The target was a SnoaL-like protein from Actinomycetes.

Target sequence: MTREYVGSVPDAEWRRILTDFLARADEFRVHMPDGYGELCYGRAAFQALPGVKVRPWSGMRDAIEIVGPLTPAATDLFLRLEVSLESFDTDEKLWDYELVENGTVVLSIGDFHDLMIEVGD

Starting minibinder sequence: GRYLTLQEVADILEKVKGKSVLTFPQRLFLYAIRQTVKAYYANGRPLTRSEIADIARELYRQSDPDIVREGFDLFIEVISQ

All structures and binding effects described here were computed rather than measured.

The first mutant changed the binder's E to P at position 14, K to E at 17, L to S at 22 and K to N at 38. E14 had lain near target D111 and L115, K17 and K38 had formed salt bridges with target D111 and D114, and L22 had shared a backbone hydrogen bond with target R61. Together, the mutations left predicted affinity about the same, and the starting design was kept. The binder shifted and lost both bridges, while its Y31 gained contacts with target T90 and H113, which may have offset the losses.

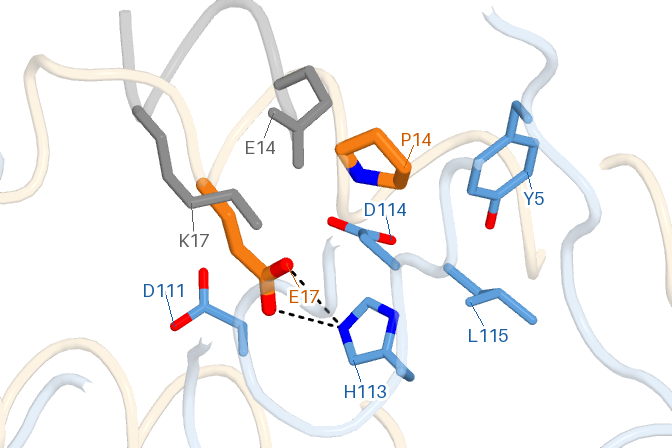
K to E at position 17 and E to P at 14 near target D111, D114 and L115, with old side chains gray, new ones orange and target residues blue. Dashes in these pictures mark polar contacts in a single prediction; the description keeps to bonds found in a majority of the models.

Next came Y to F at position 31 and R to D at 34. Y31 had hydrogen-bonded to target K93 and rested against F112 and D114, the last of which binder R34 also touched. Compared with the starting design, predicted binding was weaker. No reliable binding geometry emerged, but removing the hydroxyl or placing an acid beside target D114 could have been responsible.

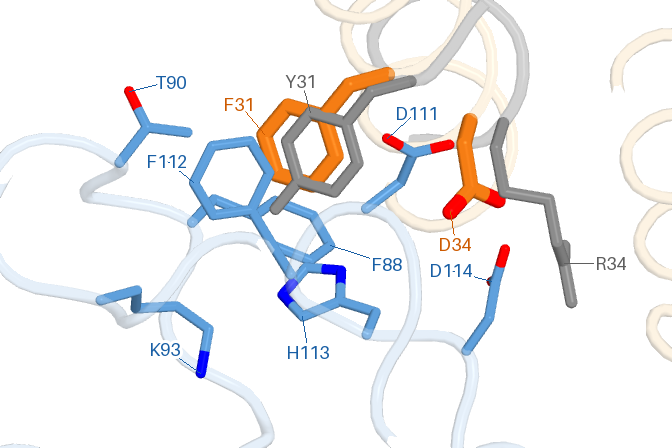
Y to F at position 31 and R to D at 34, with target K93, F112 and D114.

Another mutant combined G to S at position 1, L to F at 22, P to E at 25 and Y to L at 31. G1 had no lasting contact, L22 bonded to the backbone of target R61, P25 touched target Y36, and Y31 met target K93, F112 and D114. The set was predicted to favor complex formation and became the best design so far. F22 kept the backbone bond, L31 lay against target D111 and F112, and S1 and E25 had no regular partner. Leucine may have fitted this patch better, though its effect was not isolated.

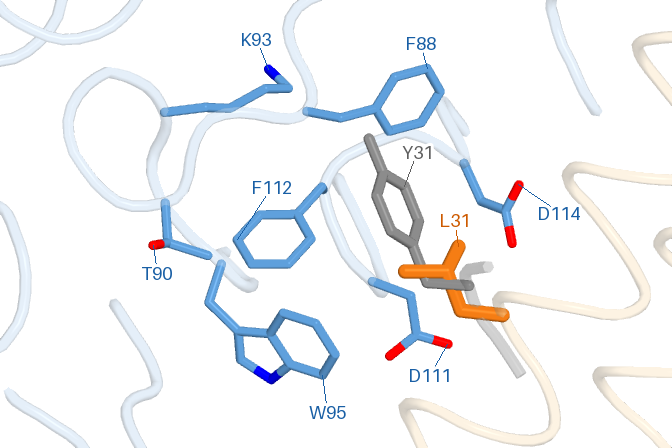
Y to L at position 31, with target K93, D111 and F112.

F to D at position 24 replaced a ring nestled among target P33, Y36, M60 and W95. The predicted binding outlook was strongly negative. The mutant could not be placed with confidence, probably because a carboxylate is costly to strip of water and bury among nonpolar side chains.

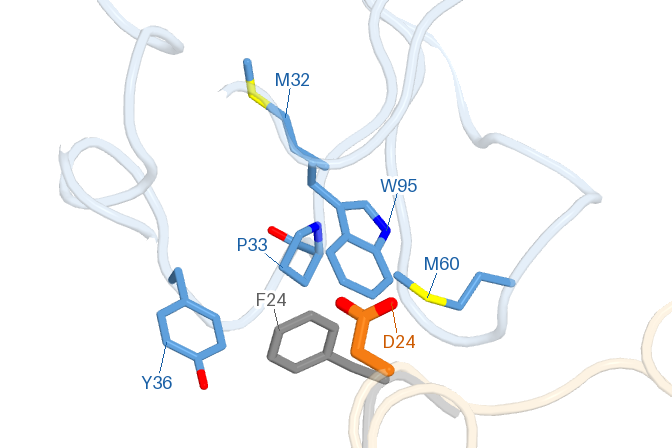
F to D at position 24, overlaid on the earlier pose beside target P33, Y36, M60 and W95.

E to P at position 70 altered a residue in the binder's fourth helix that only grazed target R61. Once introduced, it severely compromised predicted affinity. The bound arrangement became uncertain. So faint a contact hardly explained the loss; more likely proline, which lacks a backbone amide hydrogen, disrupted the helix.

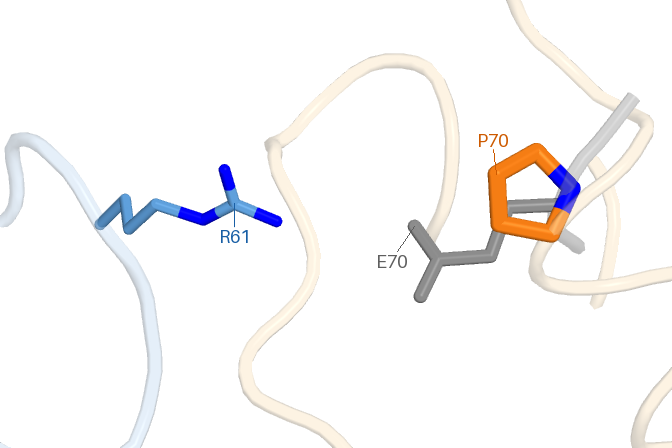
E to P at position 70, near target R61.

The binder's second helix then received L to F at position 28, R to Q at 34 and Q to L at 35. L28 had brushed target W95, R34 had a hydrogen bond to target Y5 and a salt bridge to D114, and Q35 leaned on target F88. Against the best design so far, modelled binding was weaker. No dependable complex was obtained, and losing the charge at 34 was only one possible cause.

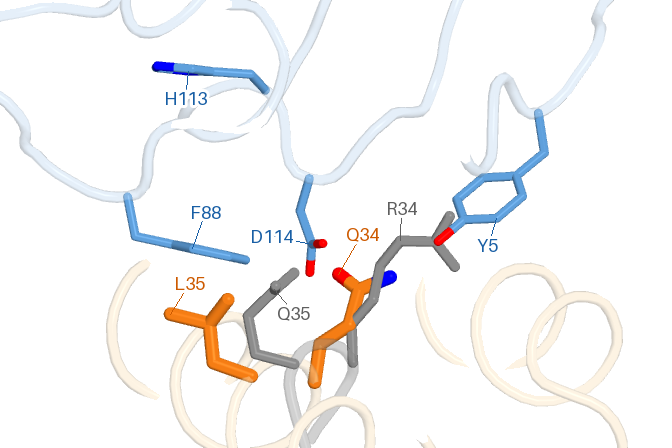
R to Q at position 34 and Q to L at 35, with target Y5, F88 and D114.

R to E at position 34 was tried alone, reversing the charge of the residue that engaged target Y5 and D114. It was predicted to disfavor complex formation. Its contacts could not be assigned, but an attraction to D114 had presumably become a repulsion.

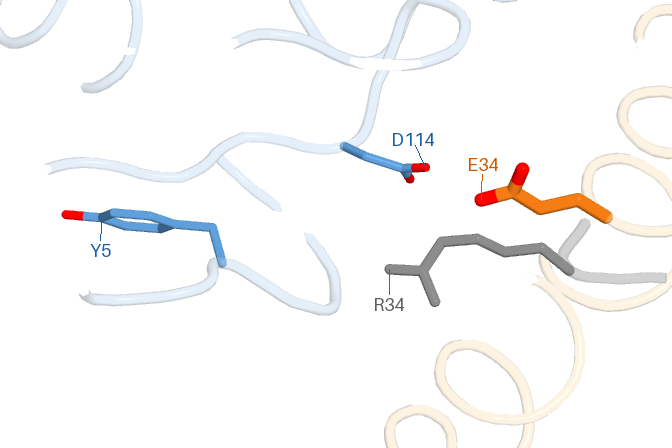
R to E at position 34, with target Y5 and D114.

The following mutant carried L to R at position 6, F to W at 24 and R to T at 34. L6 had touched target Y5, F24 had filled the hydrophobic pocket around target M60, and R34 had held target Y5 and D114. The computed outlook for binding was negative. With no trustworthy pose, the extra bulk at 24, the added charge at 6 and the missing charge at 34 all remained suspects.

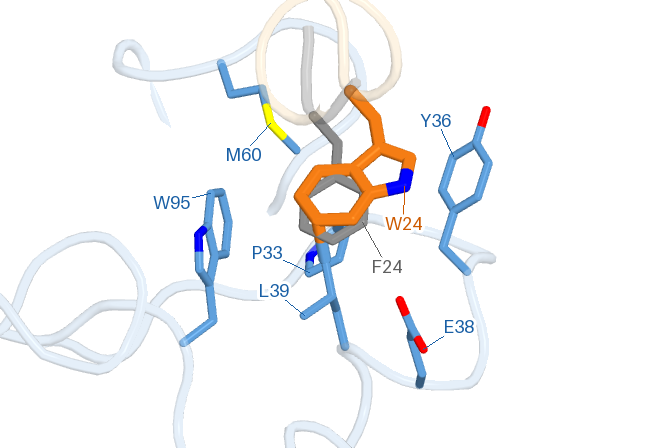
F to W at position 24, with target P33, Y36, M60 and W95.

Q to V at position 7, L to R at 31 and E to T at 70 came together. Q7 had hydrogen-bonded to the backbone of target Y5, L31 had lain against target D111 and F112, and E70 had skimmed target R61. These mutations gave a greatly reduced predicted affinity. The complex was poorly defined. Arginine may have suited the surface of F112 badly, and the beta-branched valine and threonine both tend to destabilize helices.

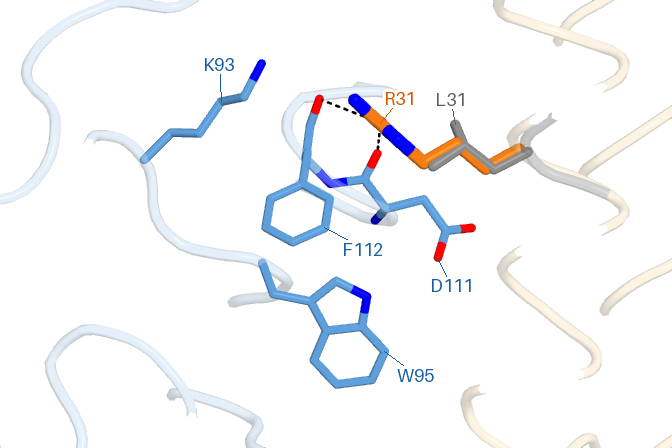
L to R at position 31, with target W95, D111 and F112.

L to F at position 13 enlarged a residue in the binder's first helix that had no persistent target contact. Relative to the best design so far, predicted binding was stronger, and the mutation was carried forward. F13 reached target F112, while binder E25 gained a contact with target Y36. The larger ring probably closed a gap that leucine could not span.

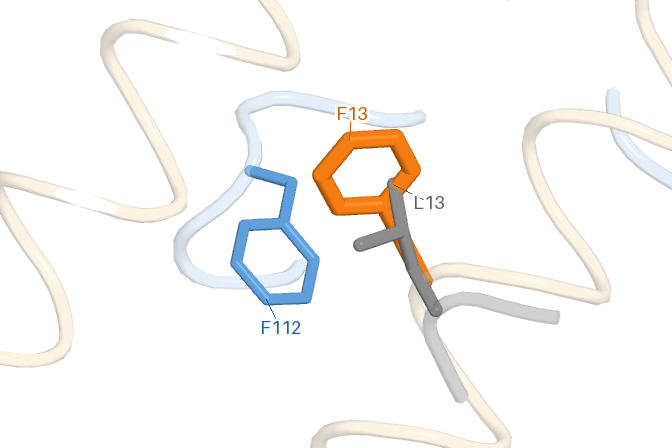
L to F at position 13, with target F112.

The next mutant combined F to L at position 13, F to D at 22, F to R at 24 and Q to Y at 35. On the target, these residues had respectively met F112, the R61 backbone, the pocket around M60, and both F88 and H113. The combination was expected to strongly disfavor complex formation. No convincing placement was found. Reverting position 13 undid the previous gain, and a charge in the hydrophobic pocket likely added to the cost.

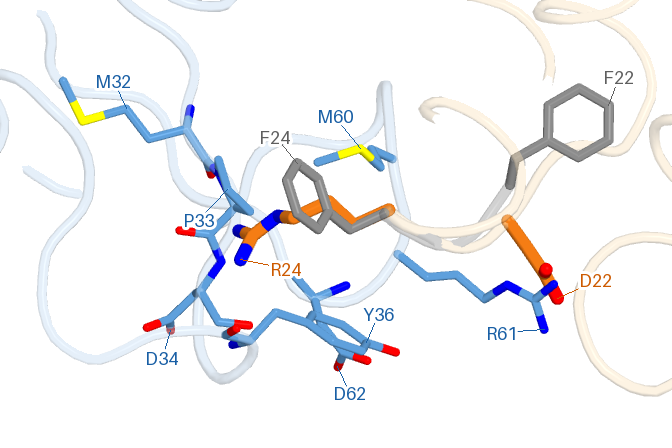
F to R at position 24 and F to D at 22, overlaid on the earlier pose near target P33, M60 and R61.

E to Y at position 14 was joined by V to T at 21, E to A at 25 and L to V at 31. E14 had paired with target R3, V21 had contacted target M60 and R61, E25 had touched target Y36, and L31 had sat among target F88, F112 and H113. The modelled binding outlook was very unfavorable. The new contacts were uncertain, but a more polar residue at 21 and a shorter one at 31 could both have eroded hydrophobic packing.

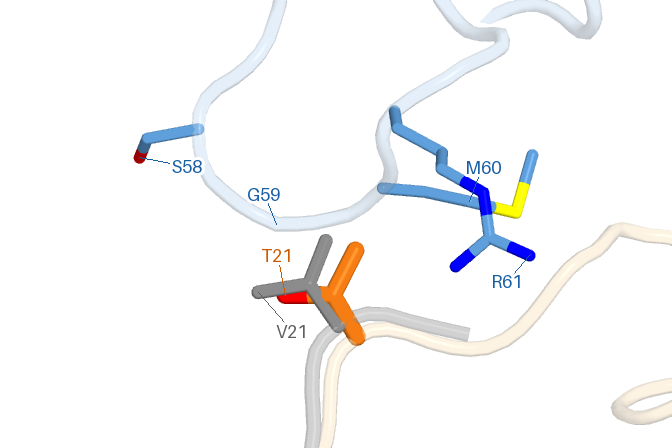
V to T at position 21, with target M60 and R61.

F to L at position 24 was paired with I to L at 67. F24 had contacted target P33, Y36, M60 and W95, whereas I67 had no stable partner on the target. In the binder, the pair improved predicted affinity, and both were kept. L24 settled against target P33, L39 and M60, and binder L28 gained target E38 and L39, although some contacts were lost, including hydrogen bonds to target R61 and Y5. L67 stayed off the interface. A smaller hydrophobic residue at 24 may have let the helix seat better, but neither mutation was tested alone.

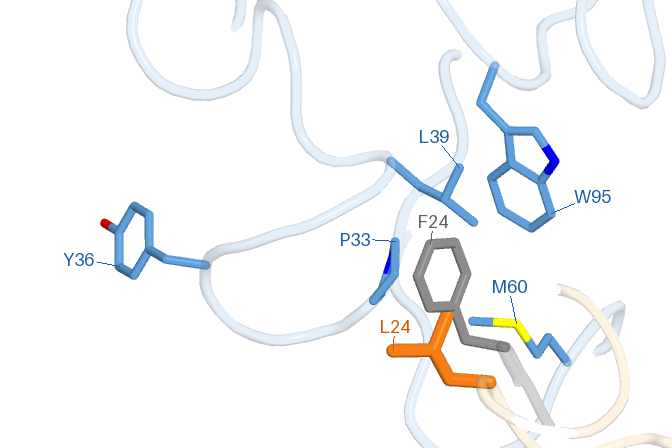
F to L at position 24, with target P33, L39 and M60.

Y to P at position 3, D to L at 11 and G to A at 71 all changed residues without sustained target contact. Compared with the best design so far, predicted binding was much stronger, and all three were adopted. None of the new residues engaged the target either. Elsewhere, binder Q35 gained contacts with target F88 and H113, K38 formed a salt bridge with target E86, and Q7 lost its hydrogen bond to target Y5. The benefit was plausibly indirect, since leucine and alanine favor helices more than aspartate and glycine do, and proline can stiffen a loop.

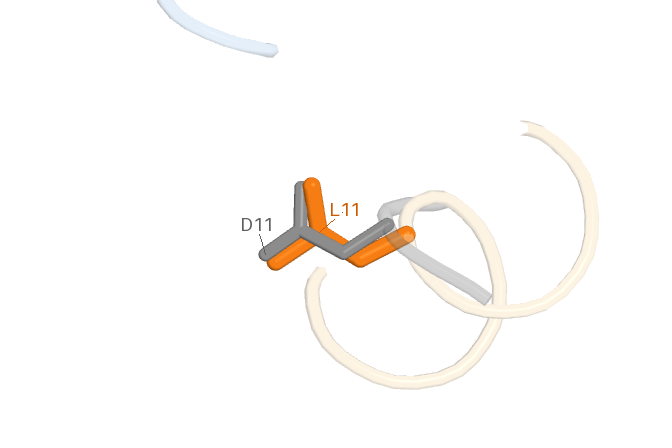
D to L at position 11, with no target residue close enough to be drawn.

Another mutant brought L to F at position 6, L to I at 24 and Q to G at 35. L6 had lightly touched target Y5 and S8, L24 had met target P33, L39 and M60, and Q35 had rested on target F88 while hydrogen-bonding to H113. In the prediction, these mutations heavily disfavored complex formation. F6 and I24 kept their predecessors' contacts, but G35 lost the hydrogen bond and scarcely reached F88. Glycine, which also loosens helices, seemed the likeliest cause, though the others could have contributed.

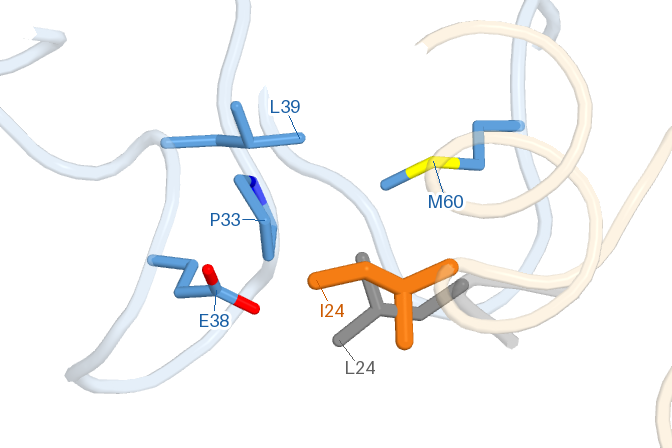
L to I at position 24, with target P33, L39 and M60.

R to Y at position 27 came with L to Q at 28. R27 had bonded to the backbone of target G59, lain along M60 and W95, and formed a salt bridge with D111; L28 had covered target E38 and L39. The predicted outlook for binding was sharply negative. Y27 preserved arginine's contacts except the salt bridge, Q28 only grazed target E38, and several contacts elsewhere disappeared. Losing a charge pair and nonpolar packing together probably loosened the interface.

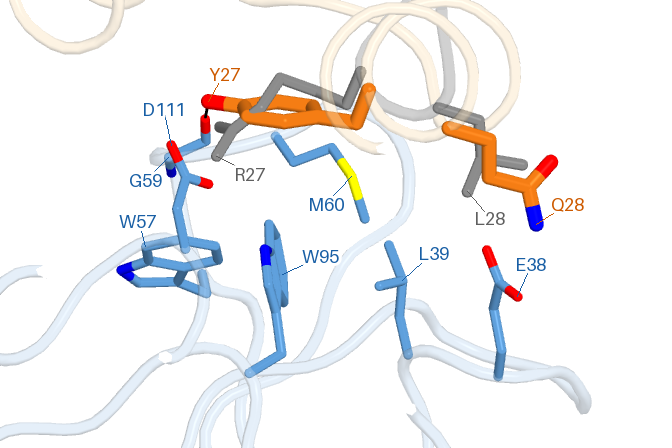
R to Y at position 27 and L to Q at 28, with target E38, L39, G59 and D111.

K to Q at position 17 and L to F at 31 were combined with A to G at both 39 and 42. K17 had formed a salt bridge with target D111, L31 had touched target D111 and F112, A39 had just reached target F88, and A42 had no regular contact. Introduced together, they greatly lowered computed affinity. Q17 lost the bridge, and although F31 kept the same neighbors, the binder shifted, gaining other salt bridges but losing contacts with target L39 and G59. The bulkier ring may have displaced a helix already weakened by two glycines.

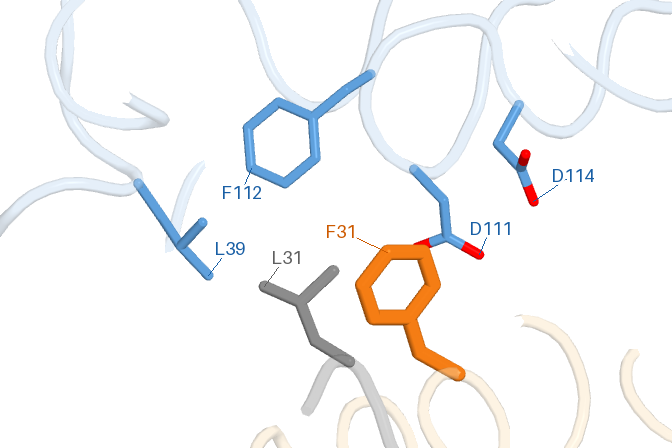
L to F at position 31, with target L39, D111 and F112.

R to M at position 34 put a neutral side chain in place of one that formed a salt bridge with target D114. Against the best design so far, predicted binding was weaker. M34 lay against target D111 and D114, binder K38 switched from target E86 to D114, and binder Q35 lost its hydrogen bond to target H113. Packing alone apparently could not replace the positive charge, consistent with every other replacement of R34.

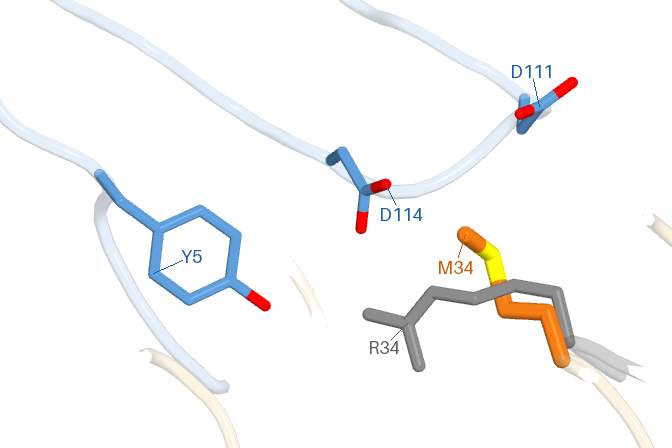
R to M at position 34, with target Y5, D111 and D114.

The best design overall was the one that added P3, L11 and A71 to the previously retained S1, F13, F22, L24, E25, L31 and L67. It was predicted to bind far better than the starting design, in a confidently modelled complex.

Final sequence: SRPLTLQEVALIFEKVKGKSVFTLEQRLFLLAIRQTVKAYYANGRPLTRSEIADIARELYRQSDPDLVREAFDLFIEVISQ

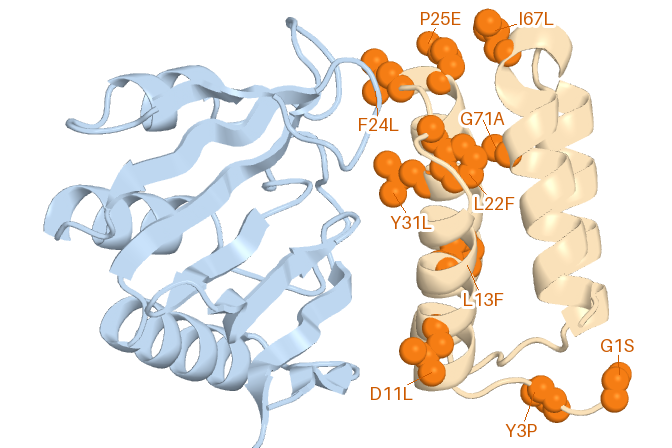
The whole final complex, with the target pale blue, the binder pale orange and side chains that differ from the start as orange spheres.

For this target, the predictions favored an interface carried mainly by the binder's second helix. They preferred medium-sized hydrophobic residues along it: L24 against target P33, L39 and M60, L28 over target E38 and L39, and L31 beside target F112. An aromatic residue at binder position 13 also helped. Positive side chains matched the target's acids, with binder K17 and R27 facing D111, R34 facing D114 and K38 facing E86, though only R34 was tested alone. Binder Q35 added a hydrogen bond to target H113, and the loop at V21 and F22 held target R61 through its backbone.

The predictions also favored helix-friendly residues away from the interface. They disfavored a charge at position 24, any tested replacement of R34 and proline at 70, as well as combinations that put glycine in the second helix or polar residues in place of L28 or L31.